# Swapping side chains on a nanobody against ECT2

The target is the BRCT domain of mouse ECT2: MLNLVLCFTGFRKKEELVKLVTLVHHMGGVIRKECNSKVTHLVANCTQGEKFRVAVSLGTPIMKPEWIYKAWERRNEQCFCAAVD

The starting nanobody, numbered sequentially rather than by an antibody scheme: QVQLVESGGGLVQAGGSLRLSCAASGRTSSLYATGWFRQAPGKEREIVGAISDFYINPYYADSVRGRVTISRDYAQNTVYLQMNSLKPEDTAVYYCAAGTSAYLGGPRYESYYDYWGQGTQVTVSS

The predicted pose of the binder on its target:
Amino acid sequence: MLNLVLCFTGFRKKEELVKLVTLVHHMGGVIRKECNSKVTHLVANCTQGEKFRVAVSLGTPIMKPEWIYKAWERRNEQCFCAAVD
Amino acid sequence: QVQLVESGGGLVQAGGSLRLSCAASGRTSSLYATGWFRQAPGKEREIVGAISDFYINPYYADSVRGRVTISRDYAQNTVYLQMNSLKPEDTAVYYCAAGTSAYLGGPRYESYYDYWGQGTQVTVSS
Repeated sequence: MLNLVLCFTGFRKKEELVKLVTLVHHMGGVIRKECNSKVTHLVANCTQGEKFRVAVSLGTPIMKPEWIYKAWERRNEQCFCAAVD
Repeated sequence: QVQLVESGGGLVQAGGSLRLSCAASGRTSSLYATGWFRQAPGKEREIVGAISDFYINPYYADSVRGRVTISRDYAQNTVYLQMNSLKPEDTAVYYCAAGTSAYLGGPRYESYYDYWGQGTQVTVSS
């Protein structure tokens, strides 16, 4: 996830959000609280709210949380072996 | 191996509608995303939209948002592009593309798609 800037919306359970944030950080992604033009992807657990509407307006890709888990799974398969992975 | 075949292109008057189909065959279980691209004469190929199990909603480029709808029929391994309110500037060859690496990308980047169809011509007359 190098060069990706993610924003999150619709996560009610703190433990799930923490897990996702942790995975994104391990993959080299950056997380922002606001959804604006600097955000490359919105990760949404709902289809409502201001962040969702902003992402639609800006044409920002809106991803399910499963995307992060799949990216983590695939990253381990492509690891350098010499890195922190 | 995956093979993609587009169909449904043709000539239509401005303001009209057209539905393109992208039928996939082969090892389709490995695909994570299907995208529609178009190339007008003398222009670079550009994204129209994309669908994936990882997207909340299909992605649409700004130039077509509100006028197109992408949908999928899992039973037939077919992805559709419904285009409404067509304009002469929508005239292009339309390609479907499919990829196994959707987790890495924005849907607009051609390099994320591993398989490409031959294209189908859409011509919108005034």

Every structure here is computed, and every verdict on binding comes from a prediction rather than a measurement.

## CDR3 and its neighbors

What does A102L/L104H do in CDR3? It scores above the starting design and becomes the parent, the running best on which swaps are made. A102 only grazed the target's W67, whereas L102 makes backbone hydrogen bonds to W67 and Q78 and packs against K70, R74 and Q78. Position 104 trades a faint touch on W67 for one on H41, and the binder's G105 loses its backbone bond to H41. Leucine lying along those long side chains plausibly helps, though neither swap is tested alone.

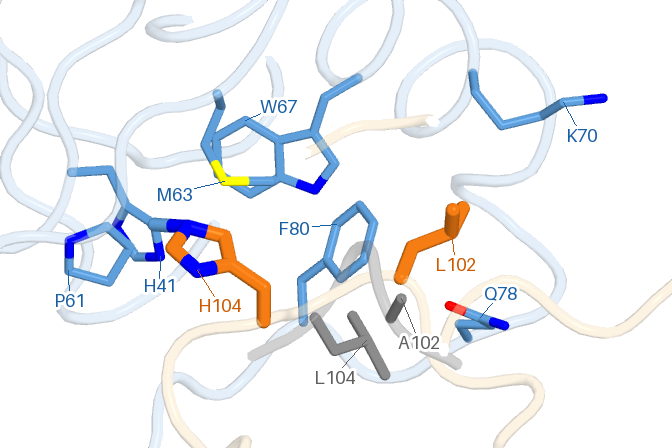
A102L/L104H near the target's H41, W67, K70 and Q78, with old side chains gray, new ones orange and target residues blue. In every panel, a dashed line is a polar contact in that particular model; the discussion ignores those that don't recur across predictions.

How does I56D/S101H/Y103E, spanning CDR2 and CDR3, fare? It scores far below the parent, with no reliable docking. I56 packed against the target's I62, M63 and K64, Y103 rested on F80, and S101 brushed Q78. Putting acids on greasy surfaces may be costly, but the blame cannot be divided.

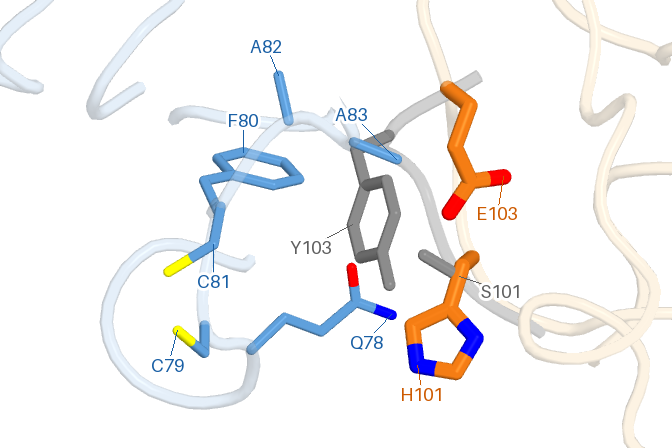
Y103E and S101H, overlaid on the parent's pose, near the target's Q78 and F80.

What about R108L, farther along CDR3? It is predicted to be deleterious. Arginine formed a salt bridge with the target's D85, while leucine packs on P61, apparently a poor exchange for the charge pair.

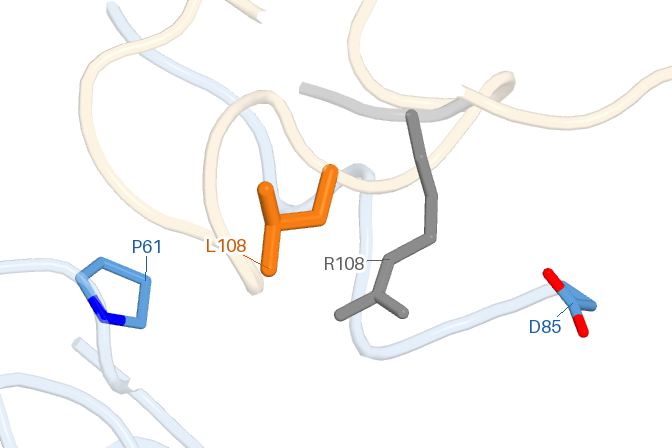
R108L with the target's P61 and D85.

And if L102R/R108I changes two CDR3 positions together? The design scores far below the parent and has no trustworthy pose. Isoleucine cannot keep the salt bridge to the target's D85, and R102 would bring positive charge beside K70 and R74. Either could hurt.

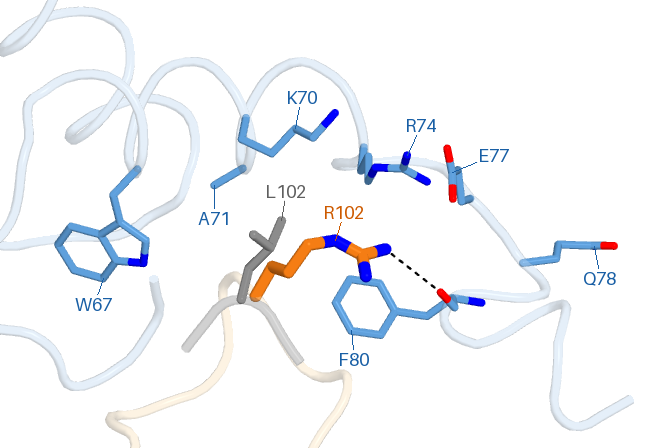
L102R among the target's W67, K70, R74 and Q78.

How does L102F do on its own? It is predicted to be strongly deleterious, and the model cannot place the binder with confidence. Phenylalanine is hydrophobic too, so shape may be the issue: a rigid ring may not fit where leucine meets the target's K70, R74 and Q78.

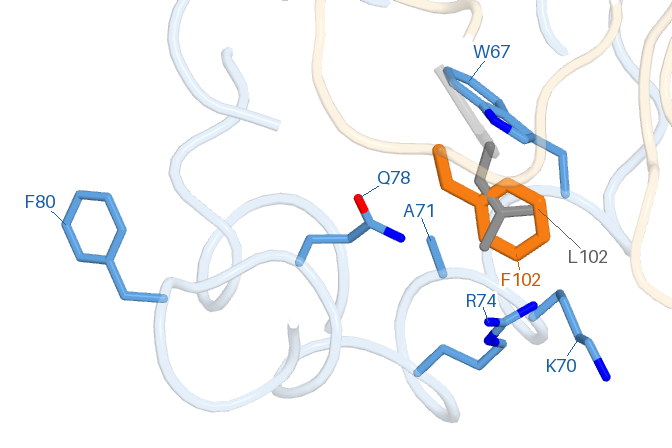
L102F beside the target's K70, R74 and Q78.

## CDR2 and the surface around K64

What happens with F54S/T100N, one swap each in CDR2 and CDR3? It scores far below the parent, without a dependable pose. F54 made a backbone-to-backbone bond with the target's K64 and packed on E66, W67 and K70, while T100 made a backbone bond to Q78. Serine is probably too small to cover the ring's patch, though T100N may contribute.

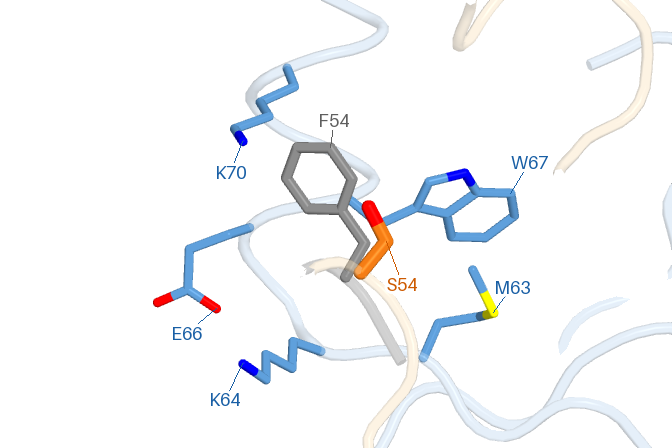
F54S near the target's K64, E66, W67 and K70.

Where does D53L/F54T, wholly within CDR2, land? It scores far below the parent, again with no convincing placement. Both original residues made backbone bonds to the target's K64. The loss of the ring is a shared suspect with the previous step, but D53L is a confounder.

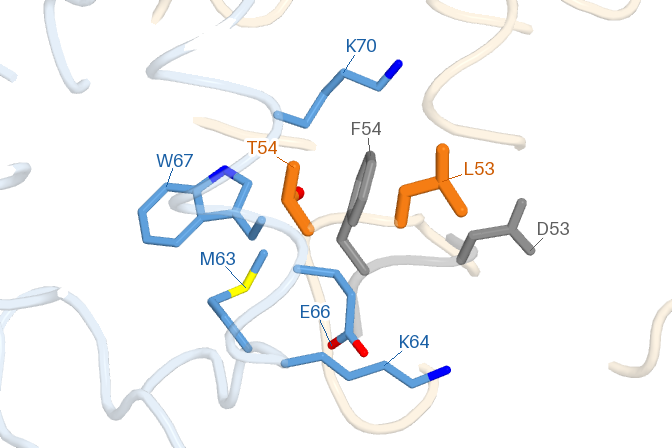
D53L/F54T, overlaid on the parent's pose, near the target's K64 and W67.

## The loops around H41 and A71

What comes of G105R/Y112W in CDR3? It is predicted to be beneficial and becomes the parent. G105 skimmed the target's H41 and A83, and R105 lightly touches N3, L4, T40 and H41. Neither residue at 112 makes a steady contact here, so the contacts explain little.

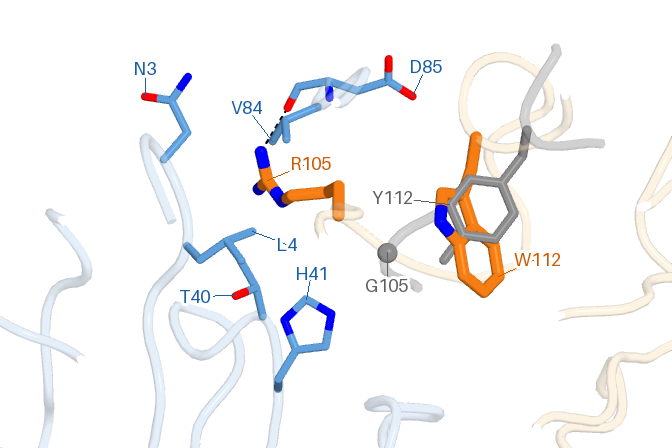
G105R/Y112W with the target's N3, L4, T40 and H41.

Does Y103F change anything? It is predicted to be neutral, and the parent stays. Both rings pack on the target's M1 and A71, suggesting that the tyrosine's hydroxyl adds little.

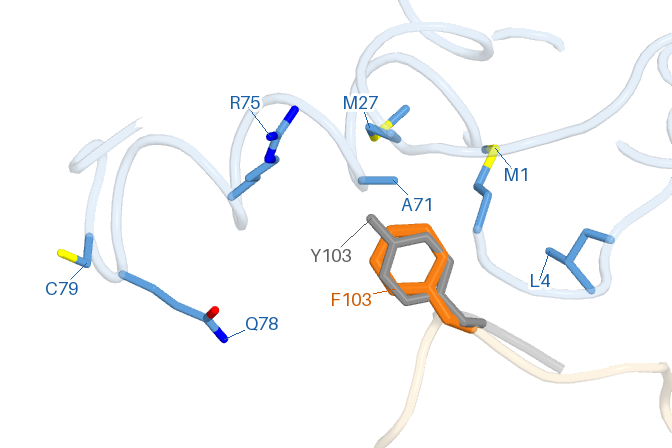
Y103F near the target's M1 and A71.

How about L31I/F54H/L102A, one swap in each CDR? It scores far below the parent and finds no reliable pose. L31 had no steady contact, but F54 covered the target's E66, W67 and K70, and L102 lay against K70, A71 and R74. A more polar ring and a shorter side chain probably weaken both patches.

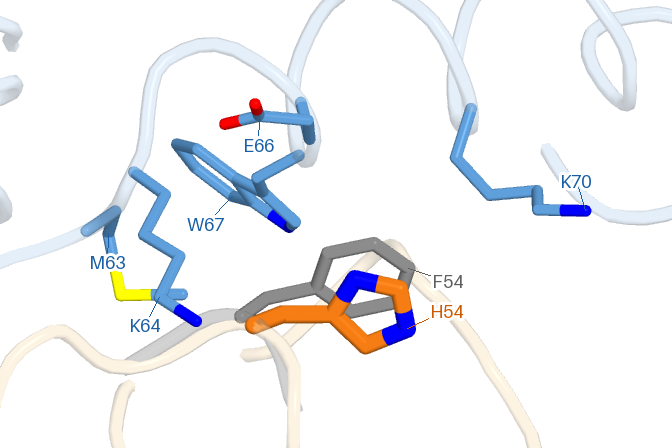
F54H, overlaid on the parent's pose, beside the target's E66, W67 and K70.

What is the effect of Y55L/Y103I/D114N across CDR2 and CDR3? It scores above the parent and replaces it. L55 packs on the target's M63 as tyrosine did, I103 keeps M1 but loses A71, and position 114 still has no steady contact. The binder's Y59 also leaves the target's G59. Aliphatic side chains seem sufficient at 55 and 103, but these contacts do not account for the gain.

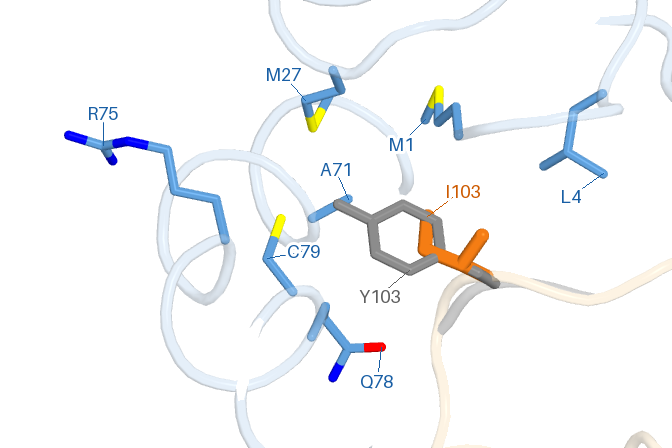
Y103I near the target's M1 and A71.

How does the CDR3 pair L102M/G106N compare? It is predicted to be strongly deleterious. M102 keeps the backbone bond to the target's W67 and the packing on K70, but loses A71 and R74. N106 grazes only P61, where glycine also grazed H41. The binder's I56 gains A44, while Y32 loses K70 and I103 loses M1. Unbranched methionine may fill the site less well, though N106 could share the blame.

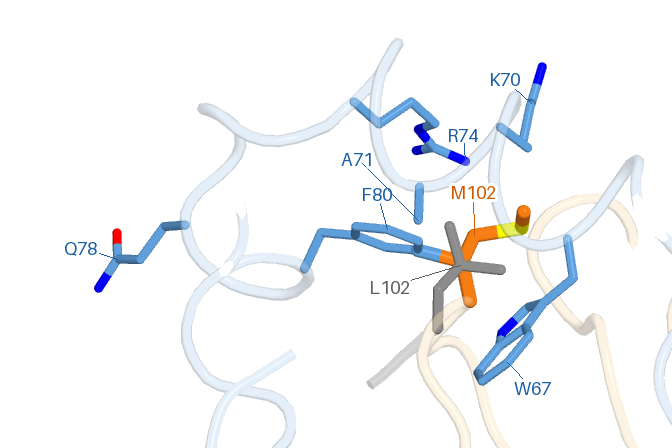
L102M with the target's W67, K70, A71 and R74.

## From Q78 across to P61

What follows from A33I/D53E/S101T, spread over all three CDRs? It scores above the parent and is carried forward. Position 33 still has no steady contact, E53 keeps the backbone bond to the target's K64, and T101 brushes Q78 as serine did. The binder's T100 regains a backbone bond to Q78, while Y32 loses packing on K70. A small shift in the loops may be responsible.

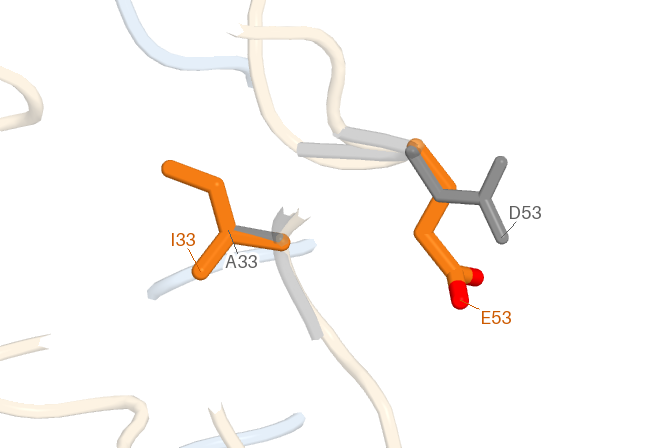
D53E and A33I, with no target residue close enough to draw.

What does G106M alone do to CDR3? The design scores below the parent, even though its contacts grow. Methionine packs on the target's P61, which glycine merely skimmed along with H41. The binder's Y32 also gains a hydrogen bond and packing with R74, and R105 picks up L4. Perhaps the loop needs a backbone shape that glycine adopts most easily.

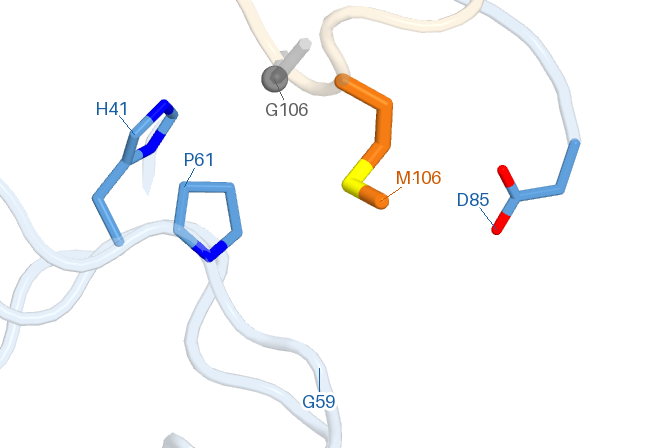
G106M near the target's H41 and P61.

How does L102F behave in this newer parent? It is predicted to be deleterious, less severely than before. The backbone bonds to the target's W67 and Q78 survive, as does packing on K70 and R74, but leucine's packing on A71 and Q78 is lost. That again suggests a poorer fit for the ring.

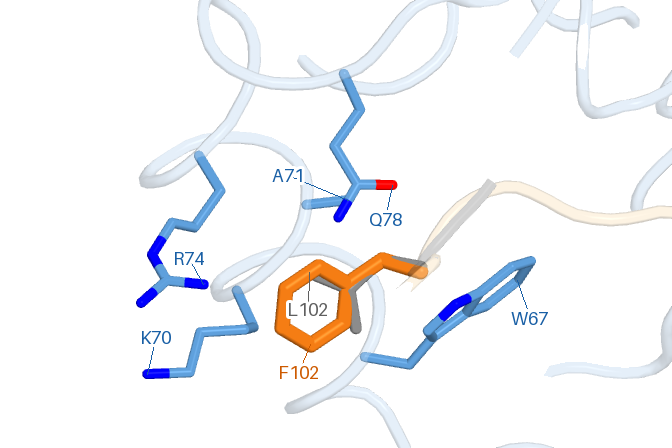
L102F beside the target's K70, A71, R74 and Q78.

And F54L/L55I/G106S, in CDR2 and CDR3? It scores far below the parent. L54 keeps the backbone bond to the target's K64 and packs on E66 and W67, but no longer reaches K70. I55 still packs on M63, and S106 grazes P61 without H41. Losing the ring and losing the glycine are both plausible causes.

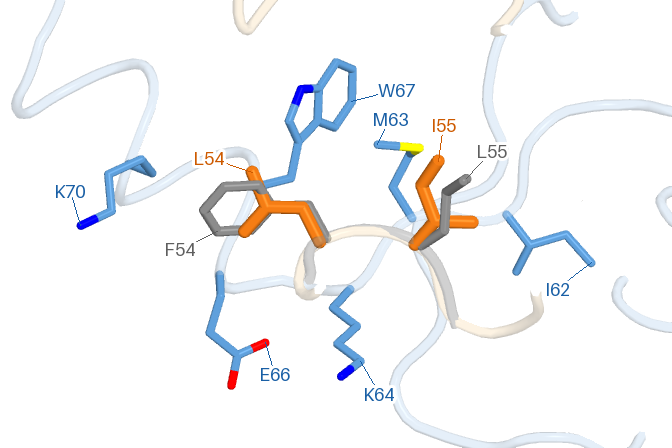
F54L/L55I with the target's M63, K64, E66, W67 and K70.

What happens when P107L alters CDR3? It is predicted to be beneficial and becomes the parent. Proline packed on the target's P61, yet leucine has no steady contact. Instead, the binder's L55 moves from M63 to P61, Y32 packs on K70 and hydrogen-bonds to R74, and I103 leaves M1. Removing proline's backbone constraint may let the loops settle differently.

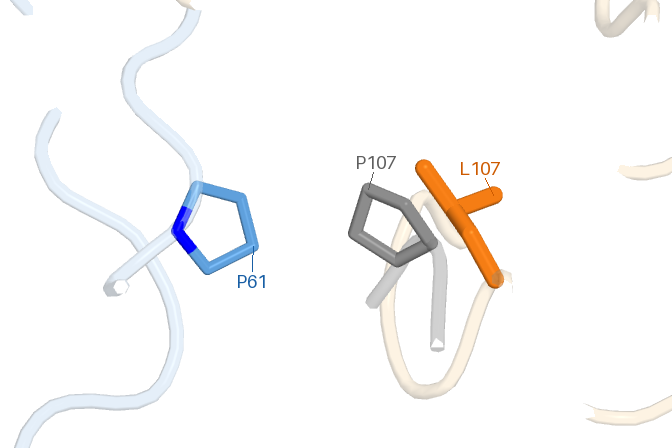
P107L next to the target's P61.

## The target's C-terminal end

What about W112Y, restoring the original CDR3 residue? It scores far below the parent. By now W112 packs on the target's A82 and A83, whereas tyrosine makes no steady contact. The binder's H104 also loses a backbone bond to H41, although R105 gains a salt bridge to D85. The larger indole probably reaches a surface that tyrosine cannot.

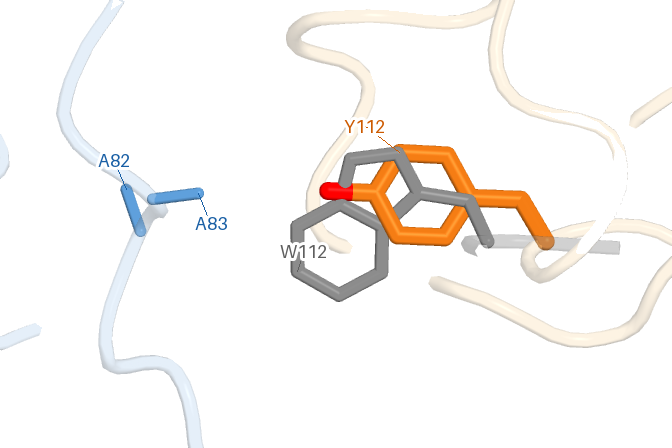
W112Y with the target's A82 and A83.

## What this target wants

The best design is the parent formed by P107L, which scores far above the start and has a confidently predicted interface: QVQLVESGGGLVQAGGSLRLSCAASGRTSSLYITGWFRQAPGKEREIVGAISEFLINPYYADSVRGRVTISRDYAQNTVYLQMNSLKPEDTAVYYCAAGTTLIHRGLRYESWYNYWGQGTQVTVSS

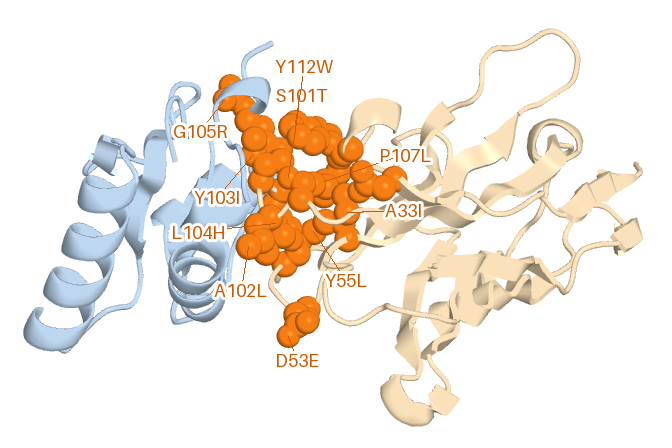
The final complex, with the target pale blue, the binder pale orange and side chains that differ from the start as orange spheres.

The predictions favor three hydrophobic anchors on the binder. Position 102 suits leucine, against the target's K70, A71, R74, Q78 and F80. Position 112 suits tryptophan, over A82 and A83. Position 54 appears to need phenylalanine, across E66, W67 and K70, although it was only ever changed alongside other residues.

Around these, the modelled interface relies on backbone hydrogen bonds, from the binder's E53, F54 and I56 to the target's K64 and I62, and from I103 and H104 to H41. Aliphatic side chains serve well at 55, 56 and 103, and R105 lies against the target's T40 and H41.

The predictions also favor glycine at 106, leucine over proline at 107, and arginine over leucine at 108, though the salt bridge from 108 is not among the final contacts. They argue against a ring at 102, a smaller residue at 54 or 112, and, more tentatively, acids at 56 and 103.